Researcher: The target is a bacterial IS200/IS605 family transposase: MRRSFTQLWVHCVWATWDRTPLLVSDGERAVYVAIPAKCDDLGCEPLAIGGIADHVHLVVRIPATLAVARLMKEVKGASSHLVTHQISSGDFFKWHGSYGALTVGKDSVNAVKAYIERQEEHHNAVTIVADWEQCGTNEE

The starting nanobody is: QVQLVESGGGLVQAGGSLRLSCAASGSSRRFFYMGWYRQAPGKQRELVAAIIGPTRTDYADSVKGRFTLSRDNAKNTVYLQMNSLKPEDTAVYYCNVVNYNDYWGQGTQVTVSS

The two are predicted to dock like this:
């Protein structure tokens, strides 16, 4: 069996339904645990996850055989399930149906990782990178 | 089935150090939440320190600069190095690890005498 050399990184970003600030307390914890755990299950290497109350960023190394749409479906499903069924929140939780995904070059991985790790700081200081905040449009 | 083995608690004089250890077994999967909570008599349980996701570590304000959380992914073990201990650090310390289920240790007593 032939083994190809790949280094494929994707920066994913997506929002809660209606940008409602749902990523708080136990819900935030559940999301930040379930997403990287699902990445591992899919053969991915999650490098950083972060966000503020209404959206999440993930930078992840993916295998060449994994469609980005499948990755997004799986991580949204696993995190939503954990929040609603295994950690009591008392409140509504739902992801927006769309997402943004950008390829990340090797030389940019550390910069994207650092940006994701400081999401609250960037949004408070208005030092956001607009192209990295594109969560997509309403789902058809 | 996940099992947690906690160790490293005990009695220490103020200004001393202890290192808590929590080894998780029964899972081949990494844990993306590993940390410590503590509960003093008559008080609510509070977060001390936790590793959340691949790179984030949170500390309670009362322990920043004195406590250091680390992990050994090969052993599924989290360590809490507690330096410059104070009598107010006296509590039962509980290990908490999460993958898709929430697991808690039985607790280990830390007592800091003046």
């Amino acid at each position: 069996m032939r083994r190809s050399f790949t280094q494929l990184w994707v920066h994913c970003v997506w929002a809660t339904w209606d940008r409602t600030p749902l990523l708080v307390s136990d819900g935030e914890r559940a999301v930040y645990v379930a997403i990287p755990a699902k990445c591992d299950d899919l053969g991915c290497e999650p490098l950083a996850i972060g966000g503020i109350a209404d959206h999440v960023h993930l930078v992840v190394r993916i295998p060449a055989t994994l469609a980005v749409a499948r990755l997004m479906k799986e991580v949204k499903g696993a995190s939503s399930h954990l929040v609603t069924h295994q950690i009591s929140s008392g409140d509504f939780f739902k992801w927006h149906g769309s997402y943004g995904a950008l390829t990340v070059g090797k030389d940019s991985v550390n910069a994207v990782k650092a940006y994701i790790e400081r999401q609250e700081e960037h949004h408070n200081a208005v030092t956001i990178v607009a192209d990295w905040e594109q969560c997509g449009t309403n789902e058809e | 089935q996940v099992q947690l083995v906690e160790s490293g608690g005990g009695l220490v004089q103020a200004g001393g150090s202890l290192r808590l250890s929590c080894a998780a077994s029964g899972s081949s999967r990494r844990f993306f939440y590993m940390g410590w909570y503590r509960q003093a008599p008559g008080k609510q349980r509070e977060l001390v320190a936790a590793i959340i996701g691949p790179t984030r570590t949170d500390y309670a304000d009362s322990v920043k600069g004195r406590f250091t959380l680390s992990r050994d992914n090969a052993k599924n073990t989290v360590y809490l190095q507690m330096n410059s201990l104070k009598p107010e650090d006296t509590a039962v310390y509980y290990c908490n690890v999460v993958n898709y289920n929430d697991y808690w240790g039985q607790g280990t007593q830390v007592t800091v005498s003046s």

Where does it sit?

Modeller: Against a helix bearing target Glu28, Arg29, Tyr32, Val33, Pro36, Ala37, Asp40 and Asp41, and a strand from Pro46 to Gly51. Numbering is sequential along each chain, without antibody conventions. All structures and outcomes here are computed, not measured. Each mutant is compared with the template, the best design so far.

Researcher: Substitutions are all in the binder. In CDR1, Phe32 rests on target Pro36, Ala37, Asp40 and Pro46. Is p.Phe32Val stronger, weaker or unchanged?

Modeller: Much weaker, by prediction. No reliable pose emerges, probably because valine cannot span the surface the ring covers.

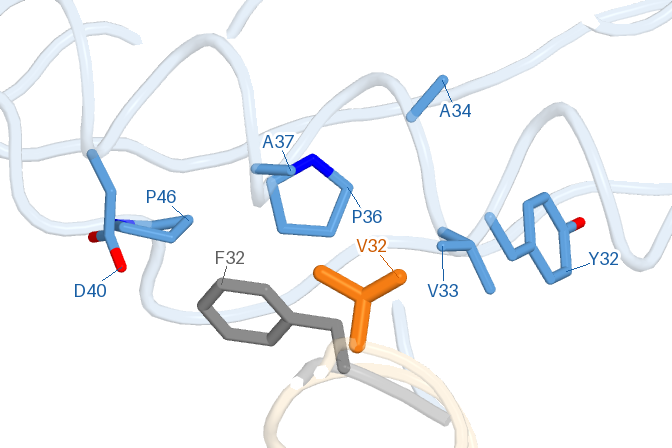
p.Phe32Val, overlaid on the template pose near target Pro36, Ala37 and Asp40, with the old side chain gray, the new orange and target residues blue. Here and below, any dashes link polar atoms that lie close in one sampled model; only those that persist from model to model count as bonds in the text.

Researcher: What's the verdict on p.Thr55Ser + p.Asp58Glu in CDR2? Thr55 hydrogen-bonds to target Glu117; Asp58 has no lasting contact.

Modeller: Favourable: predicted binding improves, making this the template. Ser55 keeps that bond and adds one to the target's Leu47 backbone, though binder Arg56 loses its salt bridge to target Glu28. Glu58 makes no steady contact, so serine seems the likelier contributor.

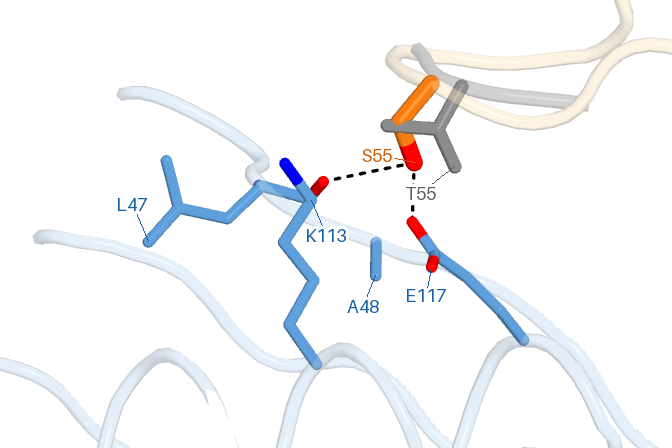
p.Thr55Ser beside target Leu47 and Glu117.

Researcher: Would p.Arg30Gly + p.Phe32Leu + p.Ser55Ala + p.Asn99Asp help or hurt? Arg30 pairs with target Asp40, and Asn99 in CDR3 grazes target Val33 and Leu82.

Modeller: Hurt badly, in the prediction, with no convincing placement. A charge, a ring and a hydroxyl vanish together, so blame cannot be divided.

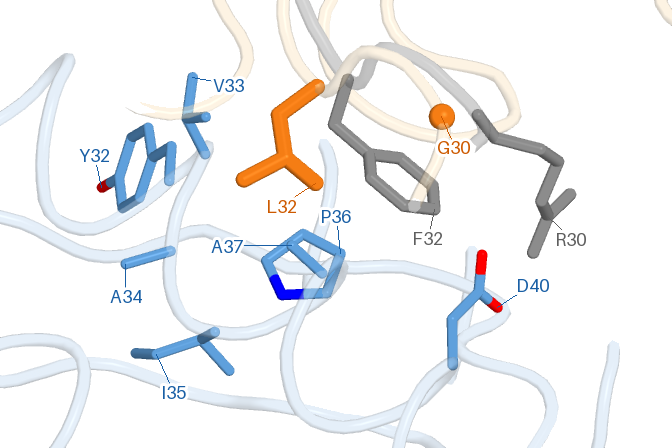
p.Phe32Leu and p.Arg30Gly overlaid on the template pose near target Pro36 and Asp40.

Researcher: Binder Tyr33 lies against target Arg29 and Val33, and Asp102 pairs with that arginine. True or false: p.Arg30Gly + p.Phe32Leu + p.Tyr33Met + p.Asp102Glu favors binding.

Modeller: False; predicted binding falls sharply and the pose is uncertain. The two substitutions shared with the previous mutant are suspects, though neither is isolated.

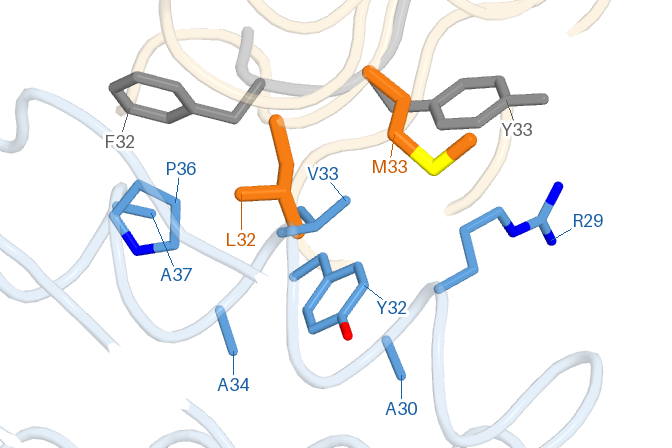
p.Phe32Leu and p.Tyr33Met overlaid on the template pose near target Arg29, Val33 and Pro36.

Researcher: Tyr100 brushes target Ala37, Asp41 and Leu82. Is p.Arg30Asn + p.Phe32Glu + p.Ser55Val + p.Tyr100Trp worth synthesizing for tighter binding?

Modeller: No, it is expected to bind far worse, and finds no dependable pose. One plausible problem is putting glutamate on a largely nonpolar patch beside target Asp40.

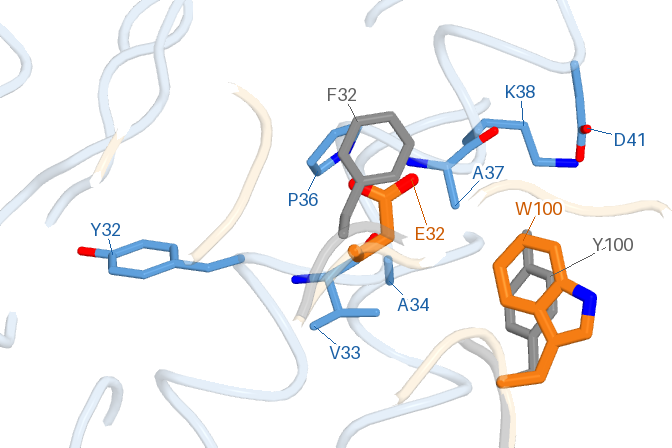
p.Tyr100Trp and p.Phe32Glu overlaid on the template pose near target Pro36, Ala37 and Asp41.

Researcher: Pro54 nestles against target Pro36, Pro46, Leu47 and Ala48. Explain what p.Pro54Tyr does.

Modeller: It severely impairs predicted binding, leaving no trustworthy pose. Compact, rigid proline probably fits the strand and shapes the loop as tyrosine cannot.

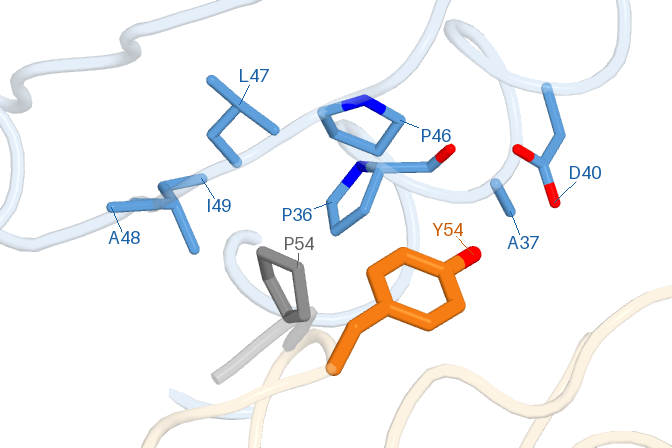
p.Pro54Tyr overlaid on the template pose near target Pro46, Leu47 and Ala48.

Researcher: Ser55 bonds to target Leu47 and Glu117. Where does p.Ser55Asp fall: stronger, weaker or unchanged?

Modeller: Far weaker in the model, with no settled pose. Aspartate likely repels target Glu117 and cannot donate hydrogen bonds as the hydroxyl does.

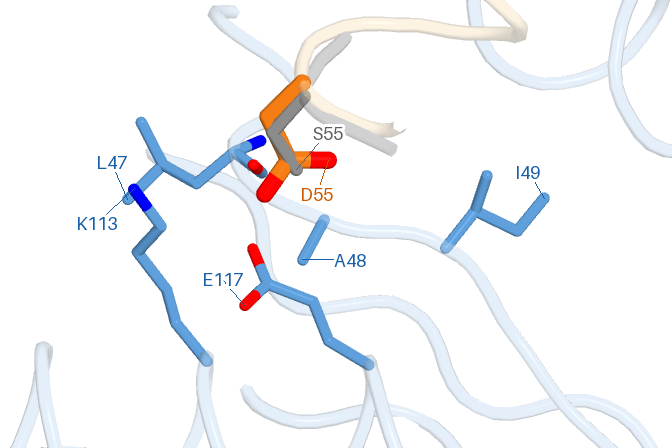
p.Ser55Asp near target Leu47 and Glu117.

Researcher: Your verdict on p.Arg30Lys + p.Phe32Tyr + p.Pro54Tyr + p.Thr57Leu? The first three sit at the contacts described; Thr57 has no steady partner.

Modeller: Unfavourable, with much weaker predicted binding and no credible placement. Since p.Pro54Tyr is damaging alone, this says little about its companions.

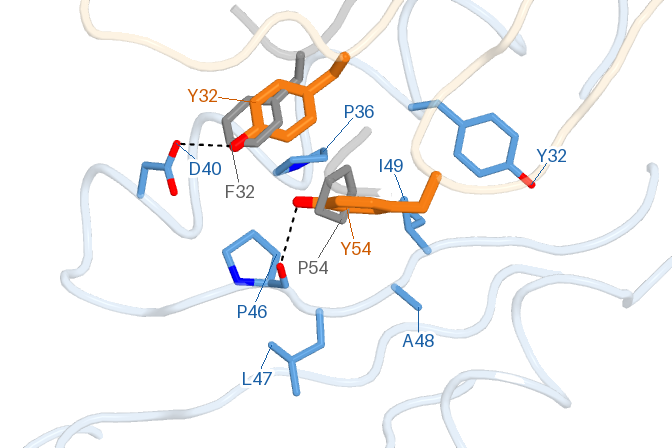
p.Phe32Tyr and p.Pro54Tyr near target Pro36, Asp40 and Pro46.

Researcher: Val98 in CDR3 touches target Val33. Does p.Val98Met help or hurt?

Modeller: It helps predicted binding and becomes the template. Methionine meets the same valine; its longer, flexible chain may fit more snugly, but the contacts alone don't explain the gain.

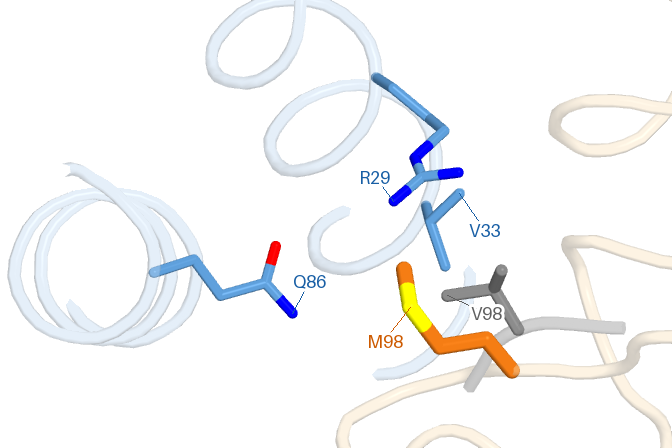
p.Val98Met near target Arg29, Val33 and Gln86.

Researcher: Here Arg30 pairs with target Asp40 and Glu45, Phe32 covers the helix, and Gly53 skims target Pro36 and Ile49. Tyr100 lies on target Ala34 and Ala37, bonding to Asp41 and the Lys38 backbone. True or false: p.Arg30Lys + p.Phe32Tyr + p.Gly53Leu + p.Tyr100Ile favors binding.

Modeller: True, as predicted, and all four carry forward. Lys30 retains the bridge to target Asp40, and binder Tyr32 adds a hydrogen bond to it while still covering the helix. Ile100 trades polar bonds for packing on target Ala37 and Leu82. Leu53 only skims the surface, and binder Glu58 now sits near the like-charged target Glu28. The new hydroxyl and nonpolar packing may both contribute.

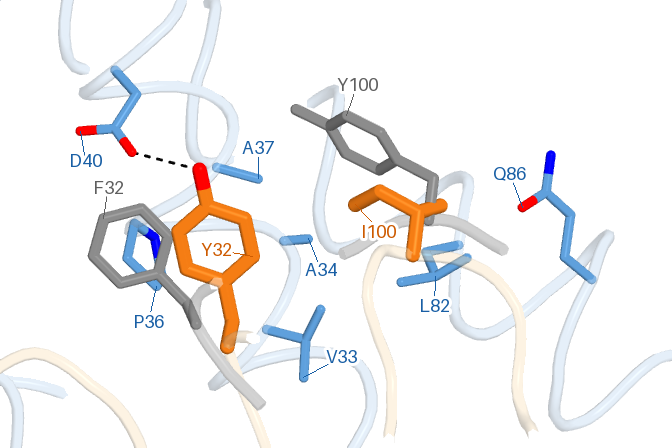
p.Phe32Tyr and p.Tyr100Ile near target Ala37, Asp40 and Leu82.

Researcher: Binder Arg29 pairs with target Asp41, and Asp102 with target Arg29; Tyr32 and Pro54 of the binder cover helix and strand. Is p.Arg29Glu + p.Tyr32Leu + p.Pro54Val + p.Asp102Asn worth making?

Modeller: No, modelled binding is far worse. Both salt bridges go, Leu32 loses target Asp40, and Val54 leaves the strand. Binder Leu53 moves against it while Ser55 and Arg56 lose their partners, suggesting CDR2 shifts.

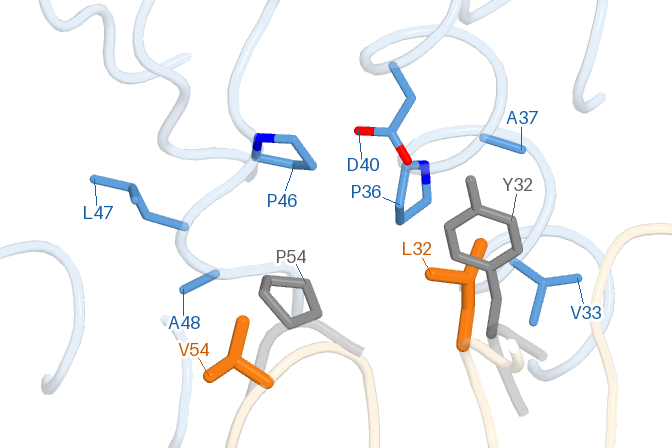
p.Tyr32Leu and p.Pro54Val near target Pro36, Asp40 and Pro46.

Researcher: What does p.Ser28Lys + p.Asn99Asp do? Ser28 has no lasting contact, and Asn99 grazes target Val33.

Modeller: It leaves predicted binding about unchanged, so the template stays. Both remain peripheral, probably leaving their new charges in solvent.

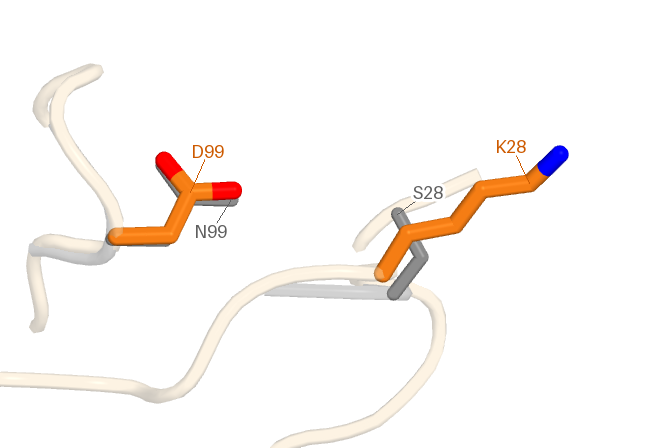
p.Asn99Asp and p.Ser28Lys, with no target residue near enough to draw.

Researcher: Ile52 rests on target Tyr32, Pro54 on the strand and Ile100 on target Ala37 and Leu82; Asn96 brushes target Arg29. Stronger, weaker or unchanged for p.Ile52Val + p.Pro54Thr + p.Asn96Asp + p.Ile100Arg?

Modeller: Much weaker, computationally. Val52, Thr54 and Arg100 make only glancing contact, and Asp96 nothing steady. Binder Leu53 reaches the strand, but apparently cannot replace the lost nonpolar packing.

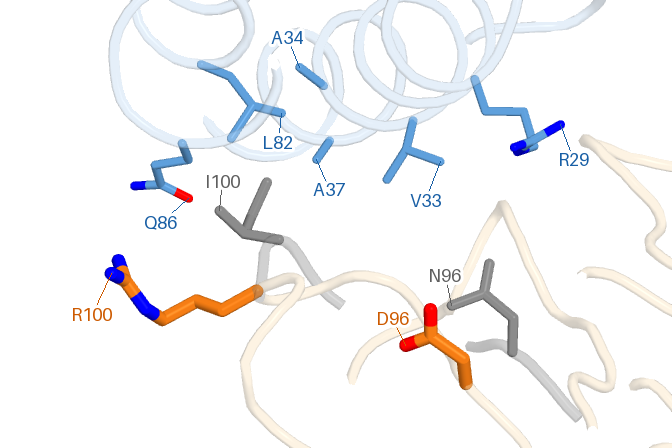
p.Ile100Arg and p.Asn96Asp near target Arg29, Ala37 and Leu82.

Researcher: And the verdict on p.Tyr32Leu + p.Tyr33Leu? These rings cover the target helix from Arg29 to Asp40.

Modeller: Unfavourable: predicted binding drops steeply. The leucines keep most contacts, but the bond to target Asp40 goes, as do CDR3's bridge to target Arg29 and packing on Leu82. The rings may help position the neighbouring loop.

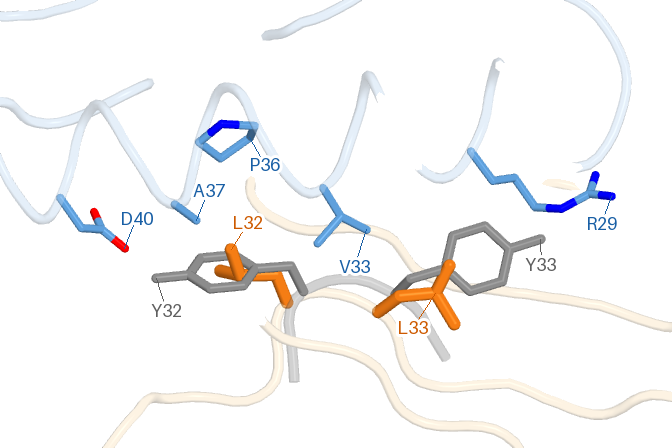
p.Tyr32Leu and p.Tyr33Leu near target Arg29, Val33 and Asp40.

Researcher: Binder Arg56 pairs with target Glu28 and leans on target Tyr32, while the binder's own Tyr32 bonds to target Asp40. Would p.Tyr32Gly + p.Arg56Ala help or hurt?

Modeller: Hurt greatly, by prediction, with no reliable pose. Stripping both side chains probably removes anchors from two loops at once.

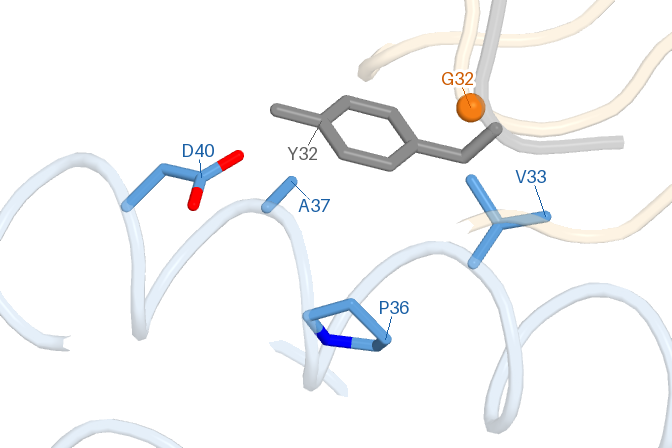
p.Tyr32Gly near target Val33, Pro36, Ala37 and Asp40.

Researcher: Which design is best overall?

Modeller: The one carrying p.Arg30Lys + p.Phe32Tyr + p.Gly53Leu + p.Thr55Ser + p.Asp58Glu + p.Val98Met + p.Tyr100Ile. It has a confident modelled interface and is predicted to bind far better than the start: QVQLVESGGGLVQAGGSLRLSCAASGSSRKFYYMGWYRQAPGKQRELVAAIILPSRTEYADSVKGRFTLSRDNAKNTVYLQMNSLKPEDTAVYYCNVMNINDYWGQGTQVTVSS

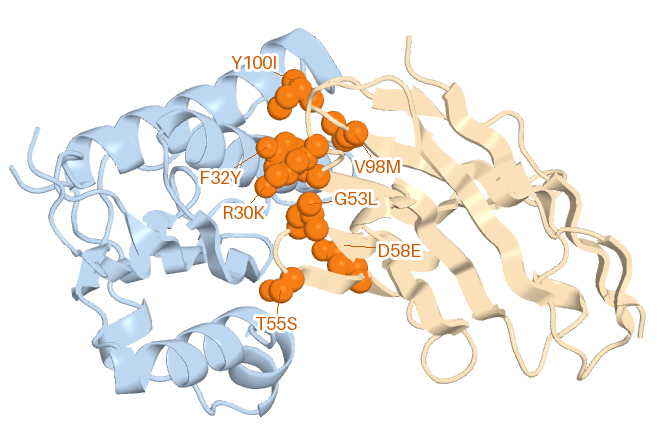
The final complex, target pale blue and binder pale orange, with side chains differing from the start as orange spheres.

Researcher: What does this target want?

Modeller: The predictions favor an aromatic ring at binder position 32 over target Pro36 and Ala37, proline at 54 against the strand, and a small hydroxyl at 55 facing target Glu117. Binder Tyr33, Ile52, Met98 and Ile100 supply further packing, with methionine preferred to valine at 98.

Complementary charges ring that core: binder Arg29, Lys30 and Arg56 meet target Asp41, Asp40 and Glu28, and binder Asp102 meets target Arg29.

The predictions disfavor shrinking position 32, tyrosine at 54 and aspartate at 55, each seen singly. Removing the salt bridges or shedding packing elsewhere also looks costly, though that evidence comes only from combined substitutions.